A tyrosine, set on a helix among other aromatic residues, is the landmark of this binding site on a glycosyltransferase from Parabacteroides.

The target sequence: MNKIIHQIWIADSEDMMPCNLRILSNTWKKYNPDWDYHLWCSAEVESLLFSDFSDFYLLYKSVFTQRQRLNLAKYMILYLHGGLYVNLDTECFQSISPLFNDSQLFFTNQPKGHCDLLKIHPLLGNSFIGSTAKNVFWIFLLSQIEESIHNKTFFYGENNLGALKITRYLDYMKNHFTVSVFPSKKVMPVSQEEFKQYSLGLNTDIFYKKIKEAFCVHYFFL

The starting minibinder, 84 residues long: MKVDELIFPNEEEVKKNKEKGEHLHQLDRFPQQFESGDIVYVIIYSKGSSAKLKKFDLNGKDLGPITEEDKELVEKLEIERILD

Co-folded model of the target and the binder:
């Protein structure tokens, strides 16, 4: 897998990233100095679509919400470059290099609390995704999303282009790739509810214990 | 965007929390933002308090009291955030 960390700031091309998000993004560079780093803005993503995904470009601009476009950008970047995508609302605590091996795809389980809440077992995360470059899983995923729009064949959560799509289509395709799926305790150790409780000053000892043993955390605030 | 100034901490707030030695960039107001059409919902969490929900237009104007419909929508948007 290429040693590149990707983050995406989908906003007006001239907007400055907020200070707290810049501090979080800097933790990825701090602990992974041997990895290249790229922060993608809207103009760069549109340029990528125009040059490499031109058949998808009109659908991207005319049909999808900004949230859906963010999810699609992750998959396109991972197809073209490989490497690791991480959300902006994540904090890195140590080198993530030991997590990676010769697998073609890398995902994480979500915390048990999310699986229980949504009654989906397992549920994959969409905030920490690794891939080899030009992995055909991404082309398959994008084609299935496009087909679902044209055929109007929708399943529960069809408007979610993130975790539900990843979970569904990885399960369908899992025997075609070497895939690593991390336990949530390693890269997504706390649930949205646990972070909310921590933010209110509740259960802080449990929260600190969980993140202390993790490589990174997703805060679910963005 | 002007809404970003309402929901993200300024540099002074971030520096103050960093000086406390926090690994997390925890702020007294820990905003979550949800856009729905022309409305931006903001949830603020403060230690020792309950959560506060506010709504703004895209220019940062306070749109007044929170209704039960607003609360139901925000609960849905919180769940959708898990799936993003």
């Amino acid at each position: 897998m290429n040693k590149i960390i990707h983050q995406i700031w989908i906003a007006d091309s001239e907007d400055m990233m907020p200070c707290n998000l810049r501090i979080l993004s800097n933790t990825w560079k701090k602990y992974n100095p041997d990895w290249d780093y790229h922060l993608w803005c809207s103009a760069e993503v549109e340029s990528l679509l125009f040059s490499d995904f031109s058949d998808f470009y009109l659908l991207y601009k005319s049909v999808f919400t900004q949230r859906q476009r963010l999810n699609l950008a992750k998959y396109m970047i991972l197809y073209l470059h490989g490497g690791l995508y991480v959300n902006l609302d994540t904090e890195c605590f140590q080198s993530i290099s030991p997590l990676f091996n010769d697998s073609q795809l890398f995902f994480t389980n979500q915390p048990k609390g999310h699986c229980d809440l949504l009654k989906i077992h397992p549920l994959l995360g969409n905030s920490f995704i690794g891939s080899t470059a030009k992995n055909v899983f991404w082309i398959f995923l994008l084609s299935q999303i496009e087909e679902s729009i044209h055929n109007k064949t929708f399943f529960y959560g069809e408007n979610n282009l993130g975790a539900l799509k990843i979970t569904r289509y990885l399960d369908y395709m899992k025997n075609h790739f070497t895939v690593s799926v991390f336990p949530s305790k390693k890269v997504m150790p706390v649930s949205q509810e646990e972070f909310k409780q921590y933010s209110l000053g509740l259960n802080t000892d449990i929260f600190y214990k969980k993140i202390k043993e993790a490589f990174c955390v997703h805060y679910f605030f963005l | 965007m002007k809404v970003d100034e309402l929901i993200f901490p300024n540099e002074e707030e971030v520096k103050k929390n960093k000086e406390k030695g926090e690994h997390l960039h925890q702020l007294d107001r820990f905003p979550q933002q949800f856009e729905s059409g022309d409305i931006v919902y903001v949830i603020i969490y403060s230690k020792g308090s309950s959560a506060k929900l506010k709504k703004f237009d895209l220019n940062g104007k306070d749109l007044g009291p929170i209704t039960e419909e607003d609360k139901e929508l925000v609960e849905k948007l919180e769940i959708e955030r898990i799936l993003d």

That tyrosine is the target's Y198. Every structure and outcome here is a computed prediction, untested by experiment. Each trial makes one or more swaps in the template, the best binder so far, and is compared with it.

What does L83V/D84E do at the binder's tail? L83, in the third helix, rests against the target's L118, L123 and L164, while the terminal D84 forms a salt bridge with target R67.

Prediction: The variant is expected to bind about as well, so the template stays. V83 loses target L118 but keeps L123 and L164, and E84 preserves the salt bridge. Keeping a hydrophobic residue followed by an acid probably makes the pair tolerable.

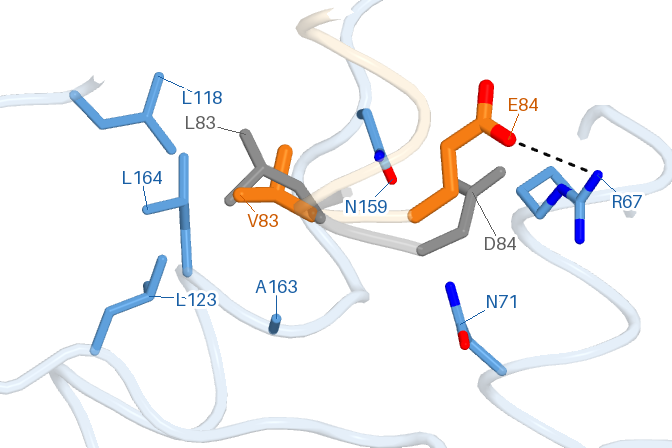
L83V/D84E near target R67, L118, L123 and L164, with old side chains in gray, new ones in orange and target residues in blue. Dashes in these pictures mark polar contacts in a single prediction; the description keeps to bonds found in a majority of the models.

How does Q33W/E78L fare? The binder's Q33, on the first strand, only grazes target F221. Its E78, in the third helix, has a salt bridge to target K196 and a backbone hydrogen bond to Q192.

Prediction: Expected binding is essentially unchanged, and neither swap is kept. W33 reaches target L222, while L78 gives up the salt bridge and retains the backbone bond. A gain may offset a loss, or neither may matter much.

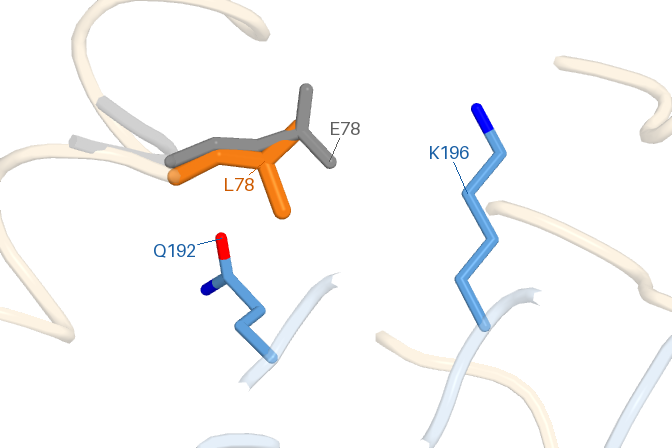
E78L beside target Q192 and K196.

What follows from F8I/I82N? The binder's F8, in a loop, lies against target P18, L21 and L222. Its I82, in the third helix, touches target H114 and Q192, with a backbone hydrogen bond to Q110.

Prediction: This is expected to be a far weaker binder, and it is set aside. It cannot be placed reliably on the target, so its contacts are unknown. Losing an aromatic ring and making a hydrophobic position polar could each undermine packing.

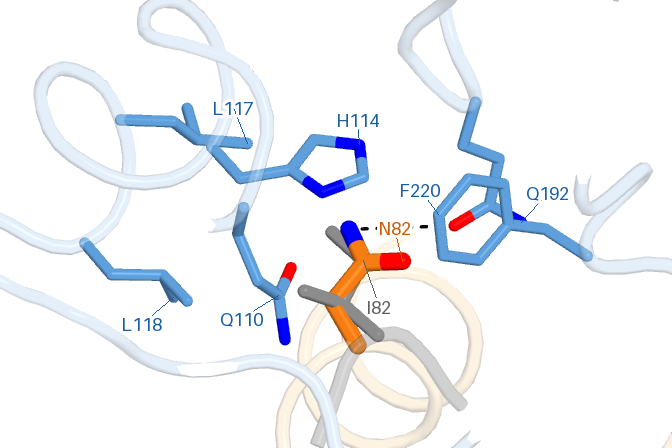
I82N with target Q110, H114, L118 and Q192.

What about V14L/P31V? The binder's V14, in the second helix, meets C19 and I23 on a target helix. Its P31, on the first strand, just brushes target F221.

Prediction: A stronger binder is expected, and it becomes the template. L14 keeps both partners and adds target N20, while binder H23 gains a hydrogen bond to target E91. V31 still makes little contact, so leucine's longer reach is the likelier cause, though this trial cannot separate the swaps.

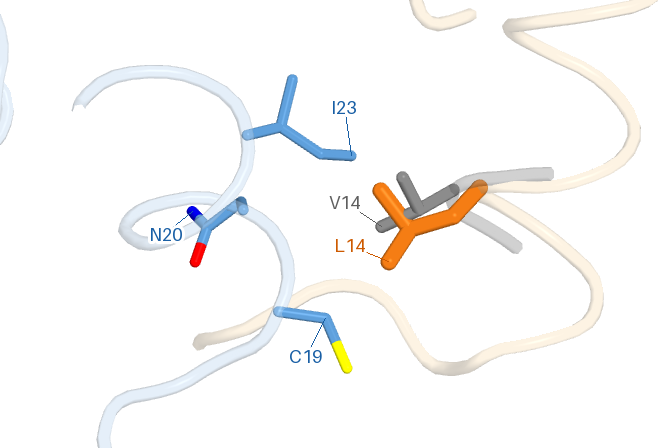
V14L alongside target C19, N20 and I23.

What happens with H25Y? This binder loop histidine sits among the target's F195, Y198, F207, I211 and Y219, with a backbone hydrogen bond to Y198.

Prediction: The design is expected to be a stronger binder, and Y25 is carried forward. It keeps those neighbors, adds target F93 and Y208, and gains a backbone hydrogen bond with Y219. The credit belongs to this lone swap, whose larger ring probably fills the aromatic pocket more completely.

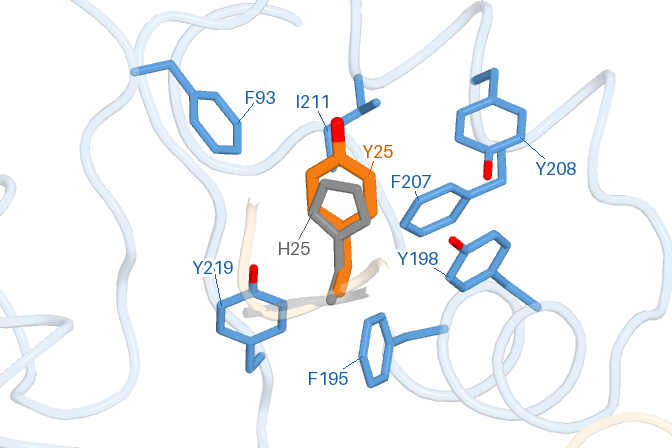
H25Y among target F93, Y198, F207, Y208 and Y219.

Where does Y45L/L58K lead? The binder's Y45, on the second strand, lies across target K196, S199 and L200. Its loop residue L58 has no lasting contact with the target.

Prediction: Both swaps enter the template, as the result is expected to be a stronger binder. L45 touches the same target residues, and K58 remains out of steady contact. Leucine may fit this surface more comfortably, but the contacts do not clearly explain the gain or assign it to either swap.

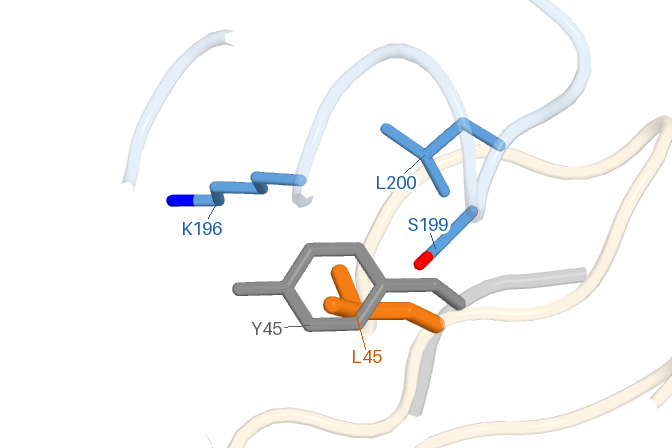
Y45L next to target K196, S199 and L200.

What is the effect of Y25K/L45E? The binder's Y25 occupies the pocket around target Y198, and its L45 covers target K196, S199 and L200.

Prediction: A much weaker binder is expected, and the template stands. K25 only skims target Y198, E45 scarcely reaches L200, and binder L24 loses its backbone hydrogen bond to target E91. Charged groups are costly to take out of water, which may explain why both positions disengage.

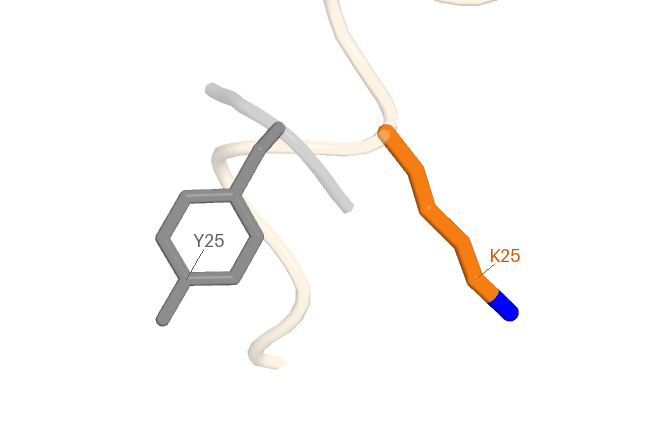
Y25K, with the previous binder overlaid on the new pose.

How does I82L compare? In the template, the binder's I82 touches target H114 and makes a backbone hydrogen bond to Q110.

Prediction: The leucine version is expected to be a weaker binder, so I82 stays. L82 retains both interactions and also meets target L118 and Q192, so its contacts do not explain the decline. Isoleucine's branching near the backbone may simply suit this spot better.

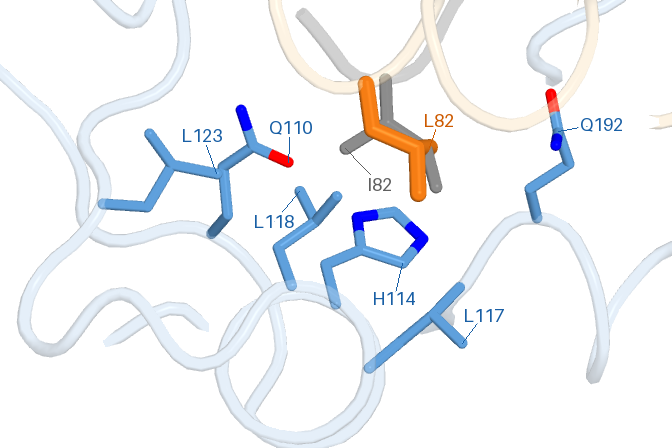
I82L amid target Q110, H114, L118 and Q192.

What comes of Y25R/E78G? The binder's Y25 contacts target F93, Y198, F207, Y208, I211 and Y219, while its E78 pairs with target K196.

Prediction: The pair is expected to make a far weaker binder and is dropped. R25 finds a salt bridge with target E91 but loses F93, F207 and the hydrogen bond to Y219. G78 forfeits the bridge to target K196. Arginine probably replaces the ring poorly, and glycine may also loosen the binder's helix.

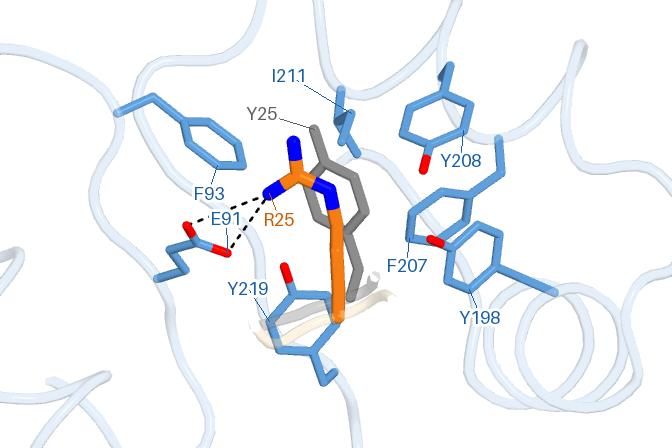
Y25R with target E91, F93, Y198, F207 and Y219.

And Y25I/K47M? The binder's Y25 sits in the aromatic pocket. Its loop residue K47 lies along target Y198, L200 and G201, bonding backbone to backbone with S199.

Prediction: Here too a much weaker binder is expected, leaving the template unchanged. I25 touches target F195 and Y219 and keeps the backbone bond to Y198, but loses the rest of the pocket. M47 retains only target G201. Isoleucine seems too small for the pocket, although either swap could contribute.

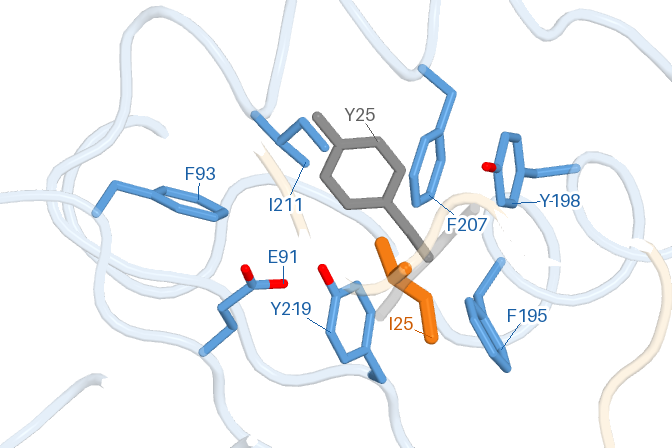
Y25I near target F195, Y198, F207 and Y219.

What does L14G/S46K bring? The binder's L14 leans on target C19 and I23, while its S46, on the second strand, lies at the fringe of target S199 and L200.

Prediction: This variant is expected to be a weaker binder and is not kept. G14 hardly reaches its former partners, and K46 stays peripheral. The likely cost is glycine, which removes a hydrophobic side chain and tends to destabilize helices, but the swaps are not tested apart.

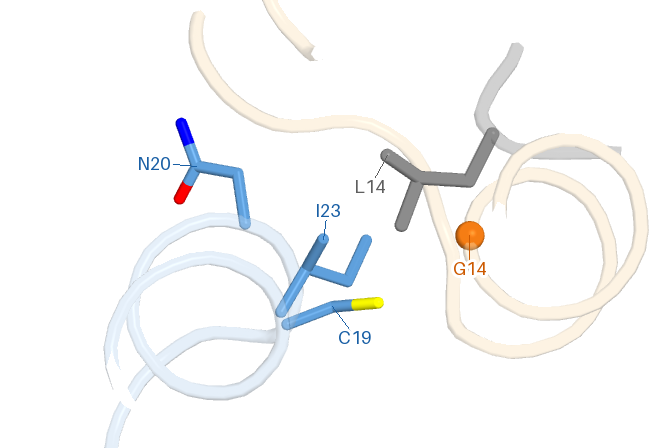
L14G beside target C19, N20 and I23.

How does F30I/K47L turn out? The binder's F30, on the first strand, nestles against target F195, S199 and F221, and its K47 follows the target from Y198 to G201.

Prediction: The template stays, because a far weaker binder is expected. I30 loses target F221, while L47 makes only glancing contacts and lacks the backbone bond to S199. Both the broad ring and lysine's long chain may help seat the binder, though their shares are unclear.

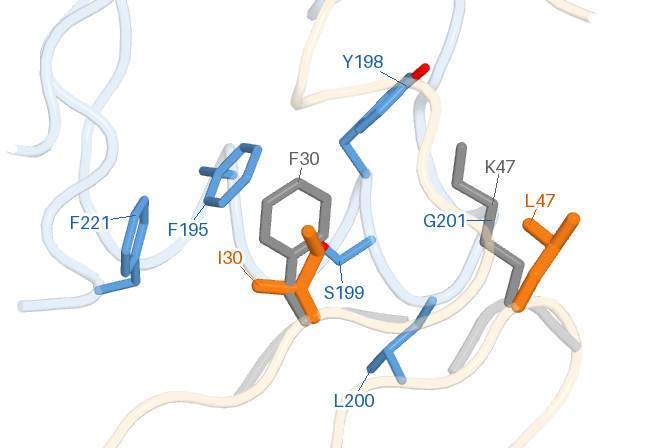
F30I/K47L with target F195, Y198, S199, L200, G201 and F221.

What changes with L45T/S49V? The binder's L45 rests on target K196, S199 and L200, and its loop residue S49 lightly brushes L200.

Prediction: A weaker binder is expected, and both swaps are discarded. T45 no longer reaches target K196, V49 has no stable contact, and binder K47 loses target L200. Threonine may be too short and polar to cover the surface as leucine does.

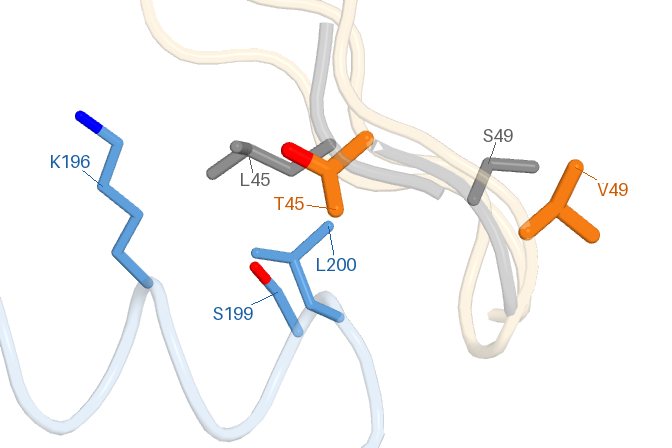
L45T/S49V near target K196, S199 and L200.

What results from Q33Y/L45F? The binder's Q33 is barely within reach of target F221, and its L45 spans target K196, S199 and L200.

Prediction: The design is expected to be a weaker binder, so the template holds. Y33 picks up target L222 and F45 keeps leucine's partners, so these contacts offer no explanation. Together with the earlier tyrosine, this hints that a ring fits position 45 less well, though no single swap confirms it.

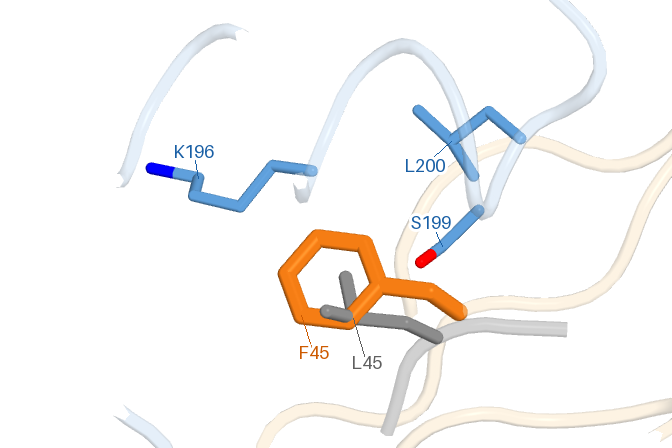
L45F against target K196, S199 and L200.

What does L14V do by itself? It restores the binder's original valine where L14 meets target C19 and I23.

Prediction: The reversal is expected to give a weaker binder, and L14 is retained. V14 touches the same partners, but binder Y25 loses its backbone hydrogen bond to target Y198. This isolates a preference for leucine, whose extra length may help position the nearby binder loop.

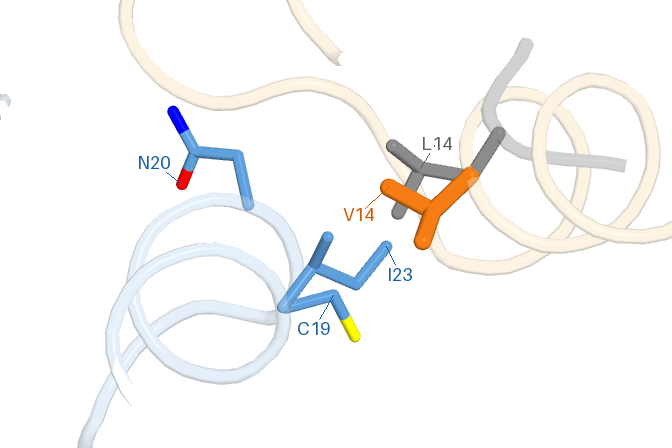
L14V alongside target C19, N20 and I23.

The best design overall carries V14L/H25Y/P31V/Y45L/L58K and is expected to be a far stronger binder than the starting one.

Its sequence: MKVDELIFPNEEELKKNKEKGEHLYQLDRFVQQFESGDIVYVIILSKGSSAKLKKFDKNGKDLGPITEEDKELVEKLEIERILD

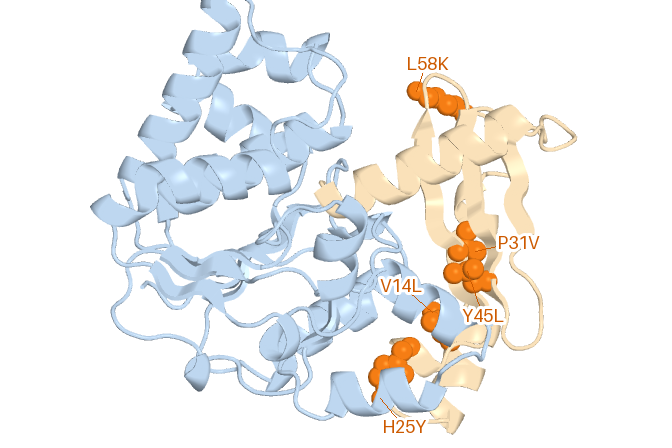
The whole final complex, with the target in pale blue, the binder in pale orange and side chains that differ from the start as orange spheres.

What does this target want from a binder? The predictions favor tyrosine at binder position 25, in the aromatic pocket around target Y198, leucine at 14 against target C19 and I23, and isoleucine over leucine at 82 beside target H114. Single swaps support each of these choices.

With less certainty, paired swaps favor leucine at binder position 45 over aromatic, short polar or acidic residues, along with keeping the binder's aromatic F8 and F30 and its long K47. Binder positions 83 and 84 appear to tolerate conservative changes. The predictions argue against putting a charge in the aromatic pocket, shortening the side chain at 14, and assuming that extra contacts alone make a better design.